Biochemist: The target is a HicB-like antitoxin domain-containing protein from Thalassoglobus: MQDLPIHSDDQSVPVYDCHVLIGKLDDGTLTGIVSNLPEITATASSERDLLRKISTDFKTRIVKYAEANEEIPWQEKQKPGPGQQQRWIPVHL

The starting antibody Fv, with heavy (HC) and light (LC) chains each numbered sequentially, is: VH: DVKLQESGGGSVKLGGSLKLSCVVSGFNFDDSMMSWVRQTPEKRLELVAVIDLYIDTKYYPDNVKGRFTISRDNAENTLYLQMSSLKSEDTALYYCARLANPDKYFDYWGQGTSVTVSS VL: DIQLTQSPASLAVSLGQRATISCRASQSLTSDGENELHWYQHKPGQPPKLLIKYASELESGVPARFSGSGSGTDFTLNIHPVEEEDTATYYCQHAYKFPLTFGGGTKLEIK

Modelled complex:
């Protein structure tokens, strides 16, 4: 597990893989869940807005785990189901 | 149909600066994650920068971070690499390449532009 | 960072024979049943060209004489039968996690 950038003696900024499964509701609303950290979900009207929300929340959540001195509850990423798309975001703090 | 054309390479002294460009056609540049990959004189391939299309996320490996800046101009279908504080180990052939998302392979490459850093 | 070790560094193969190129990873590249390893061909004077995706899936337009196999930490690129036009350096690249890295390359010559 890489140290987070709030660690005072590390100048490197870690990069985390954020794996997003994107679905679509009947009304056209996009849904997203981070399959390797599934507590993170969002909805939006566009993929751009969805990925911005998820990216921001992911970054914030990683910082919260670090500040609480807790291990990040990573899960194995999942394949997209029927009607889902998959995106990947390399997130740095 | 697909074309990536790099330019801006050349010879530069240690500590110098250079700006590379890559003009793209034949695919939707606005919707593509783009990268710079270099080939060293030893024929090693190294990823040196990545830029995402939607969230303006940029990635650099530690050996170039703080010295290189990737950017894009979607209106001109052009990718850039600004290099500064150049070192001898930056001597390489620099390729512009599309990075597929989510698969993370490089499916389209340019011909490369050569950068030589000399003392 | 994940290291990819290719072997051999170079090989010479007679026309029509089999070339076998190995790529070994410093950790498993298998995730959810998928092998996150890709292969490229780099011919002199040309840009690199994607050959094989996910260890074994041929990219569109790539001849069937190219094949890939392997899982976990050990992967193989096979060329059979080898033809004159296959003179190139071949690279593996992992997509398992950031940063993405390449193997050191294997130079193939036709003797």
């Amino acid at each position: 597990m890489q140290d987070l950038p709030i660690h005072s003696d590390d100048q490197s900024v870690p990069v985390y893989d954020c794996h997003v499964l994107i679905g679509k509701l009947d009304d056209g609303t996009l849904t997203g869940i981070v399959s390797n950290l599934p507590e993170i979900t969002a909805t939006a009207s566009s993929e751009r807005d969805l990925l911005r929300k998820i990216s921001t929340d992911f970054k914030t959540r990683i910082v919260k785990y670090a500040e609480a001195n807790e291990e990040i509850p990573w899960q194995e990423k999942q394949k997209p189901g029927p009607g889902q798309q998959q995106r990947w975001i390399p997130v740095h703090l | 149909d697909v074309k990536l054309q790099e330019s801006g390479g050349g010879s530069v002294k240690l500590g110098g600066s250079l700006k590379l460009s890559c003009v793209v056609s034949g695919f939707n540049f606005d919707d593509s994650m783009m990268s710079w990959v270099r080939q060293t004189p030893e024929k090693r391939l190294e990823l040196v920068a990545v830029i995402d299309l939607y969230i303006d996320t940029k990635y650099y490996p530690d050996n170039v971070k703080g010295r290189f800046t990737i950017s894009r101009d979607n209106a001109e279908n052009t990718l850039y690499l600004q290099m500064s504080s150049l070192k001898s180990e930056d001597t390489a052939l620099y390729y512009c390449a599309r990075l597929a998302n989510p698969d993370k392979y490089f499916d389209y490459w340019g011909q490369g532009t050569s950068v030589t850093v000399s003392s | 960072d994940i290291q990819l070790t290719q072997s051999p560094a170079s090989l010479a193969v007679s026309l029509g024979q089999r070339a076998t190129i190995s790529c070994r990873a410093s950790q498993s590249l298998t995730s959810d049943g998928e092998n996150e390893l890709h292969w490229y061909q780099h011919k002199p004077g040309q840009p690199p060209k994607l050959l094989i995706k996910y260890a074994s899936e041929l990219e569109s337009g790539v001849p069937a004489r190219f094949s890939g196999s392997g899982s976990g930490t050990d992967f193989t690129l096979n060329i059979h039968p080898v033809e004159e036009e296959d003179t190139a350096t071949y690279y593996c690249q992992h997509a398992y996690k950031f940063p993405l890295t390449f193997g050191g390359g294997t130079k193939l010559e036709i003797k």

Structural biologist: All structures and binding effects here are computed, not measured.

Biochemist: Does LC Asp32Tyr hurt binding?

Structural biologist: No, predicted binding is essentially unchanged, so Asp stays. In CDR-L1, Asp hydrogen-bonds to and rests against target Lys79. Tyr instead lies along target Glu76, Lys77 and Gln78, hydrogen-bonding to the latter two, apparently an even trade.

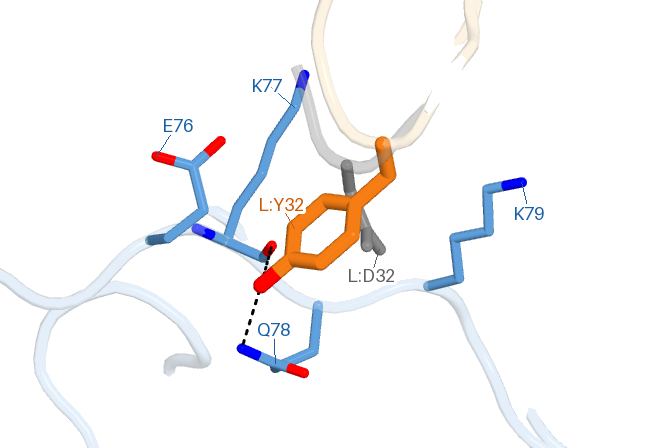
LC Asp32Tyr beside target Glu76 to Lys79, with the old side chain gray, the new one orange and target residues blue. Dashes in these pictures mark polar contacts in a single prediction; a bond that most other predictions lack is treated as absent in the text.

Biochemist: If HC Asn101Trp and LC Glu34Trp were the only differences, would binding remain the same?

Structural biologist: No, it is predicted to fall sharply, and neither is kept. HC Asn101, in CDR-H3, hydrogen-bonds to target Arg87 and the Trp88 backbone, while LC Glu34 touches target Lys79. The variant cannot be placed reliably. Bulk may be the problem, but neither edit can be blamed individually.

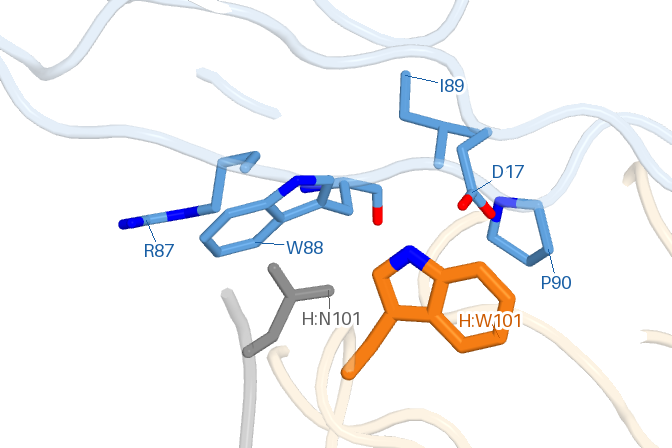
HC Asn101Trp near target Asp17, Arg87, Trp88 and Pro90.

Biochemist: Estimate whether HC Asn101Lys alone improves, impairs or maintains binding.

Structural biologist: It is expected to impair it greatly, so Asn stays. Again no trustworthy arrangement emerges. I infer that a short, neutral amide suits the target's Trp88 backbone, whereas Lys brings extra length and a positive charge near target Arg87.

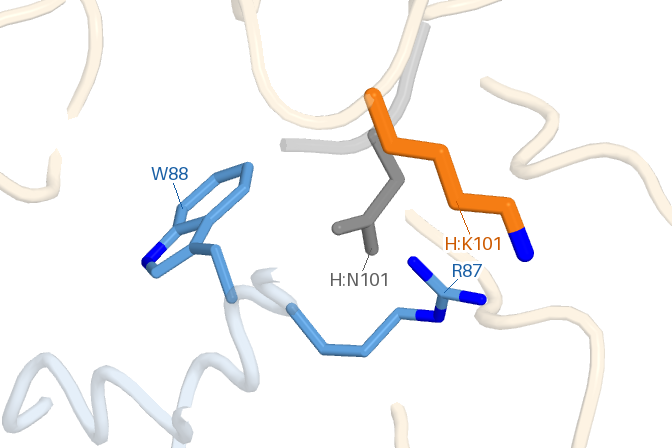
HC Asn101Lys with target Arg87 and Trp88.

Biochemist: Suppose someone swaps in HC Lys58Gln and Tyr59Leu. Is that an upgrade?

Structural biologist: Yes, a predicted upgrade, and both CDR-H2 edits enter the working design. Gln keeps the backbone hydrogen bond to target His92. Where Tyr touches only target Val15, Leu also reaches Pro90 and His92, although LC Phe98 loses several contacts. A branched aliphatic group may fit this largely nonpolar patch better, but the trial doesn't separate the edits.

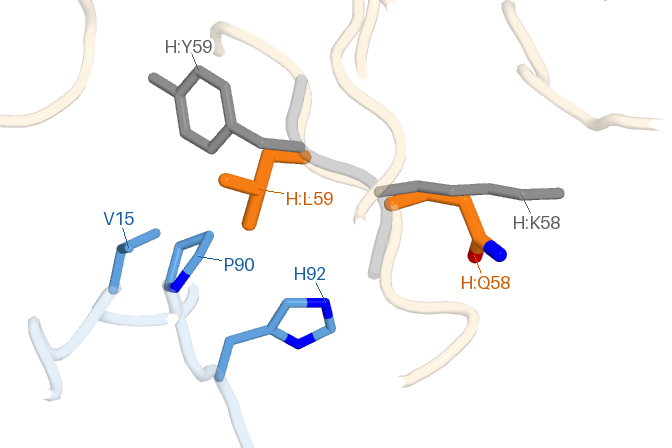
HC Tyr59Leu and Lys58Gln with target Val15, Pro90 and His92.

Biochemist: Evaluate the effect of LC Asp32Glu on affinity.

Structural biologist: There is no discernible effect on computed affinity, and Asp remains. In the working design, Asp now sits near the like-charged target Glu76. Glu adds contact with target Glu76 and Lys77, but presumably feels the same repulsion.

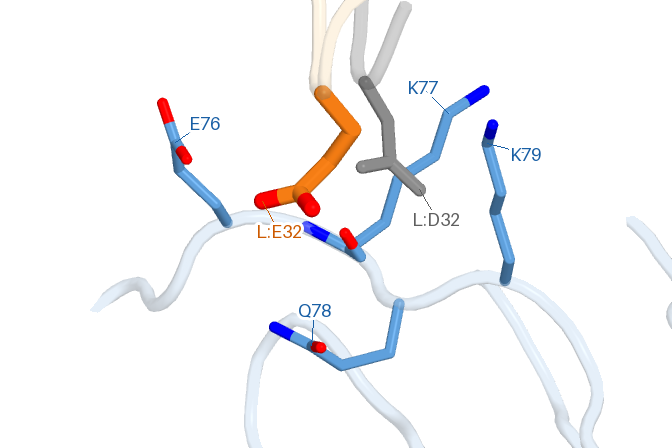
LC Asp32Glu alongside target Glu76 to Lys79.

Biochemist: Does HC Asp31Tyr hurt binding?

Structural biologist: No, modelled binding is about the same, and the edit is set aside. Either residue at this CDR-H1 position only grazes target Arg48, so exchanging a charge for a ring probably has little to act on.

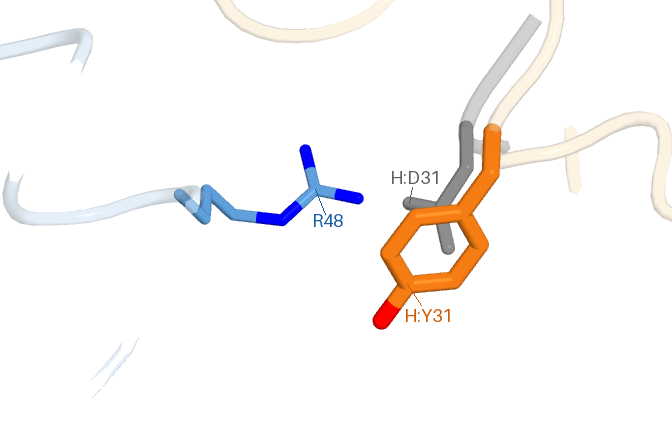
HC Asp31Tyr near target Arg48.

Biochemist: With HC Pro102Tyr as the only difference, would binding hold steady?

Structural biologist: No, the prediction is a large decrease, so Pro stays in CDR-H3. Both residues lie against target Gln86 and Arg87. Elsewhere, HC Asp52 gains a salt bridge to target Arg87, and HC Gln58 loses its hydrogen bond to target His92. These contacts don't explain so large a drop; perhaps proline's rigidity shapes the loop.

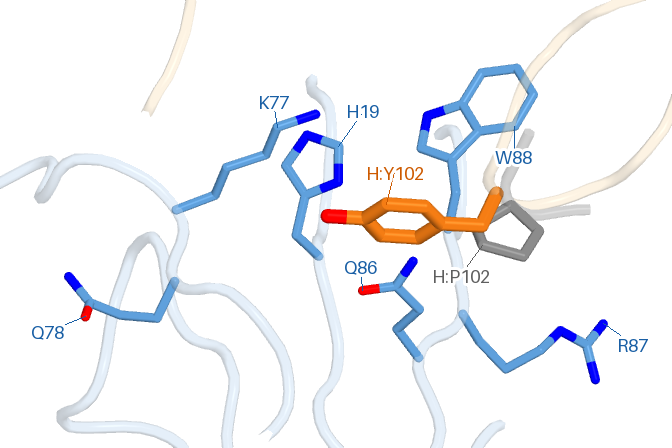
HC Pro102Tyr amid target residues including Gln86, Arg87 and Trp88.

Biochemist: Would you expect HC Tyr54Leu to improve, impair or maintain binding?

Structural biologist: It is predicted to improve it, and joins the working design. Here in CDR-H2, Tyr contacts Leu51 on a target helix. Leu instead settles against target Glu47 and Arg48, with a backbone hydrogen bond to Arg48. The smaller side chain may sit more comfortably along their aliphatic stems. Meanwhile, HC Lys65 replaces HC Gln58 in hydrogen-bonding to target His92.

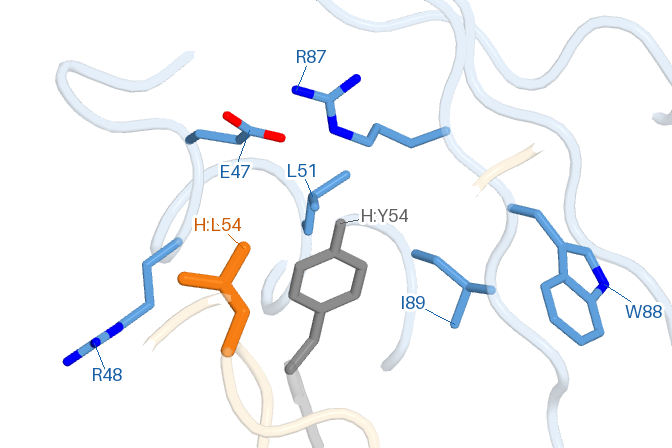
HC Tyr54Leu with target residues including Glu47, Arg48 and Leu51.

Biochemist: Would swapping in HC Asp30Tyr be an upgrade?

Structural biologist: No, more of a wash in the predictions, so Asp stays. Neither residue at this CDR-H1 position makes lasting contact with the target. HC Pro102 loses touch with target Arg87, at no evident cost.

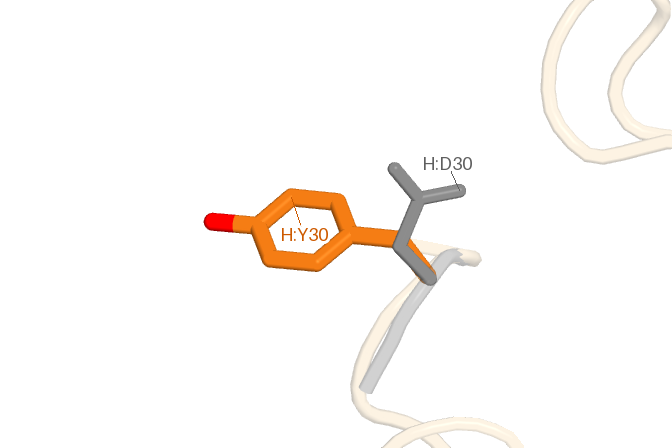
HC Asp30Tyr, with no target residue near enough to draw.

Biochemist: How does HC Pro102Phe affect affinity?

Structural biologist: Predicted affinity decreases, and Pro is retained. Pro touches target Gln86 and Arg87, whereas Phe reaches only Gln86. Tyr keeps both contacts and still suffers, so loop shape or aromatic bulk is a likelier common cause than that lost contact.

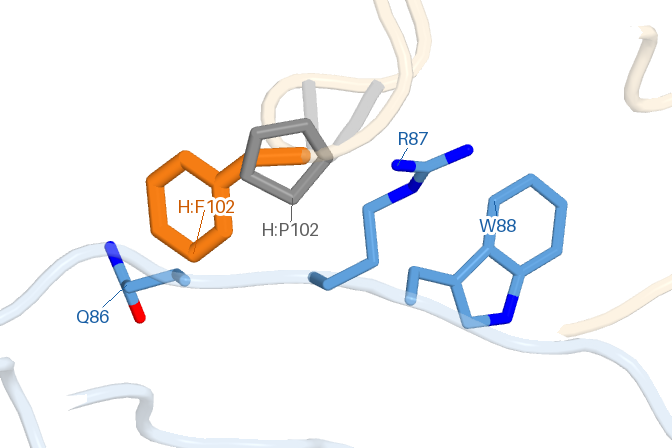
HC Pro102Phe beside target Gln86, Arg87 and Trp88.

Biochemist: Does HC Lys104Met hurt binding?

Structural biologist: No, it is predicted to help, and the working design takes it. This CDR-H3 Lys leans on target Trp88 but holds its positive charge near target Lys77. Met keeps the Trp88 contact without the charge, plausibly relieving repulsion. LC Phe98 also regains target Asp17, Trp88 and Pro90, while HC Met33 and Leu99 let go of target Trp88.

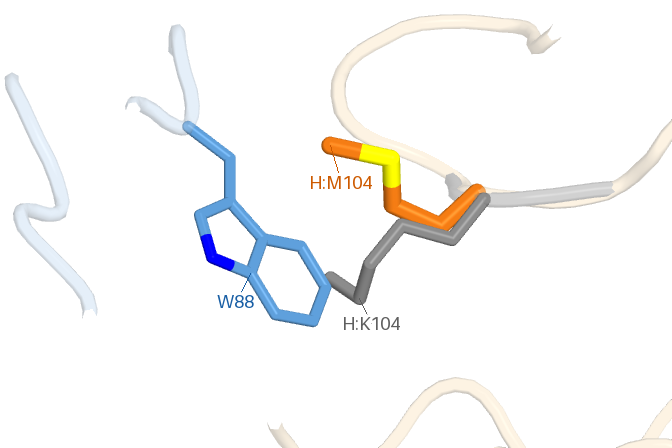
HC Lys104Met with target Trp88.

Biochemist: If only HC Ile55Val changed, would binding remain the same?

Structural biologist: No, modelled binding decreases, so Ile stays. From CDR-H2, Ile spans Leu51 and Arg52 on the target's helix and Ile89 on its strand. Val retains Leu51 and Ile89 but loses Arg52, backbone hydrogen bond included. One carbon smaller, it seems to underfill the space.

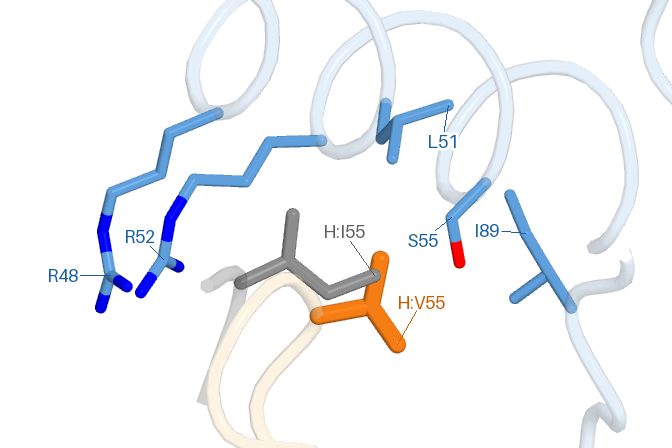
HC Ile55Val among target Arg48, Leu51, Arg52, Ser55 and Ile89.

Biochemist: What is your estimate for LC Glu36Phe?

Structural biologist: It likely impairs binding, going by the prediction, and is dropped. This CDR-L1 Glu forms a salt bridge with target Lys77. Phe still touches that lysine but offers no opposite charge, and a new hydrogen bond from LC Ser31 to target Glu76 apparently doesn't compensate.

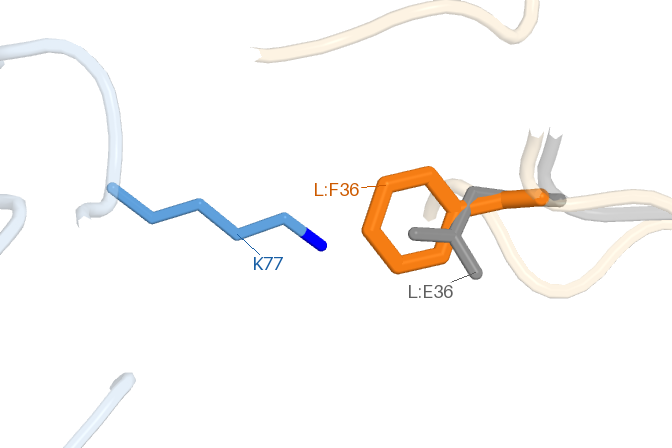
LC Glu36Phe beside target Lys77.

Biochemist: Suppose HC Asp52Asn and LC Ala95Ser go in together. An upgrade?

Structural biologist: No, computed binding is about level, and neither carries forward. HC Asp52, in CDR-H2, forms a salt bridge with target Arg87, while Asn hydrogen-bonds to the target's Pro90 backbone. In CDR-L3, Ala and Ser both merely brush target Trp88. Other contacts shift, including a new salt bridge from HC Asp30 to target Arg48, so gains and losses may cancel.

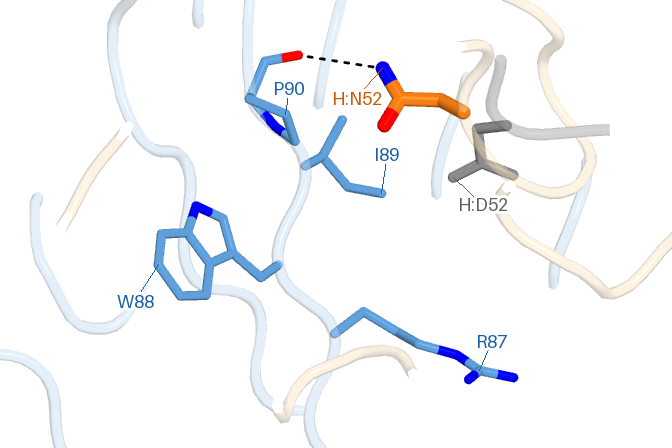
HC Asp52Asn near target Arg87 to Pro90.

Biochemist: Evaluate the effect of HC Leu54Phe with LC Asp32Glu.

Structural biologist: Predicted affinity decreases, so the working design stands. Leu contacts target Glu47 and Arg48, but Phe moves onto Leu51 and Arg52, and HC Ile55 loses its packing against both and against target Ile89. LC Glu32 keeps target Lys79 and adds Lys77. Since LC Asp32Glu alone is neutral in an earlier design, I suspect the ring displaces HC Ile55, though this trial doesn't isolate it.

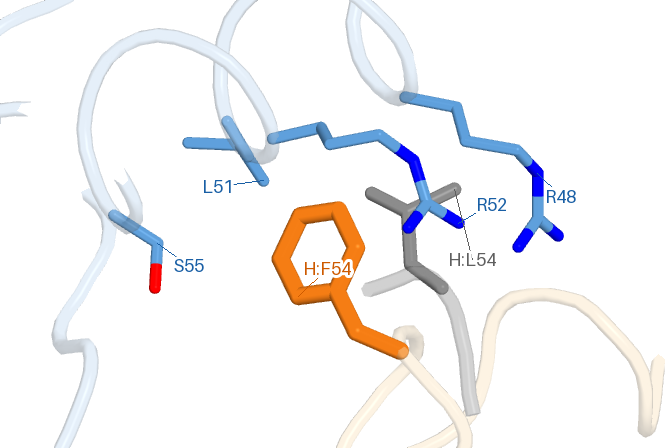
HC Leu54Phe, with the old binder laid onto the new pose, near target Arg48, Leu51, Arg52 and Ser55.

Biochemist: Which design comes out best overall?

Structural biologist: The one carrying HC Tyr54Leu, Lys58Gln, Tyr59Leu and Lys104Met. It has a confidently modelled interface and is predicted to bind far better than the start: VH: DVKLQESGGGSVKLGGSLKLSCVVSGFNFDDSMMSWVRQTPEKRLELVAVIDLLIDTQLYPDNVKGRFTISRDNAENTLYLQMSSLKSEDTALYYCARLANPDMYFDYWGQGTSVTVSS VL: DIQLTQSPASLAVSLGQRATISCRASQSLTSDGENELHWYQHKPGQPPKLLIKYASELESGVPARFSGSGSGTDFTLNIHPVEEEDTATYYCQHAYKFPLTFGGGTKLEIK

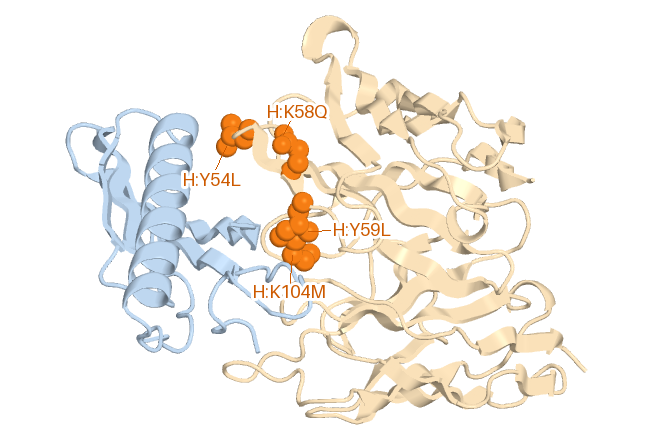
The whole final complex, target pale blue and binder pale orange, with side chains that differ from the start as orange spheres.

Biochemist: What does this target want from a binder?

Structural biologist: The predictions favor aliphatic side chains of fitting size: HC Leu54 and Ile55 against the target's helix, and uncharged HC Met104 on target Trp88. HC Leu59, introduced together with Gln58, covers target Val15, Pro90 and His92, while aromatic LC Phe98 meets target Val15, Trp88 and Pro90.

They also favor keeping the small amide of HC Asn101 at the target's Trp88 backbone, HC Pro102 next to it, and acidic LC Glu36 opposite target Lys77.

They argue against Lys at HC 101 or 104, aromatics at HC 102 and probably HC 54, and shortening HC Ile55. The edits tried at HC 30, HC 31 and LC 32 bring no predicted gain.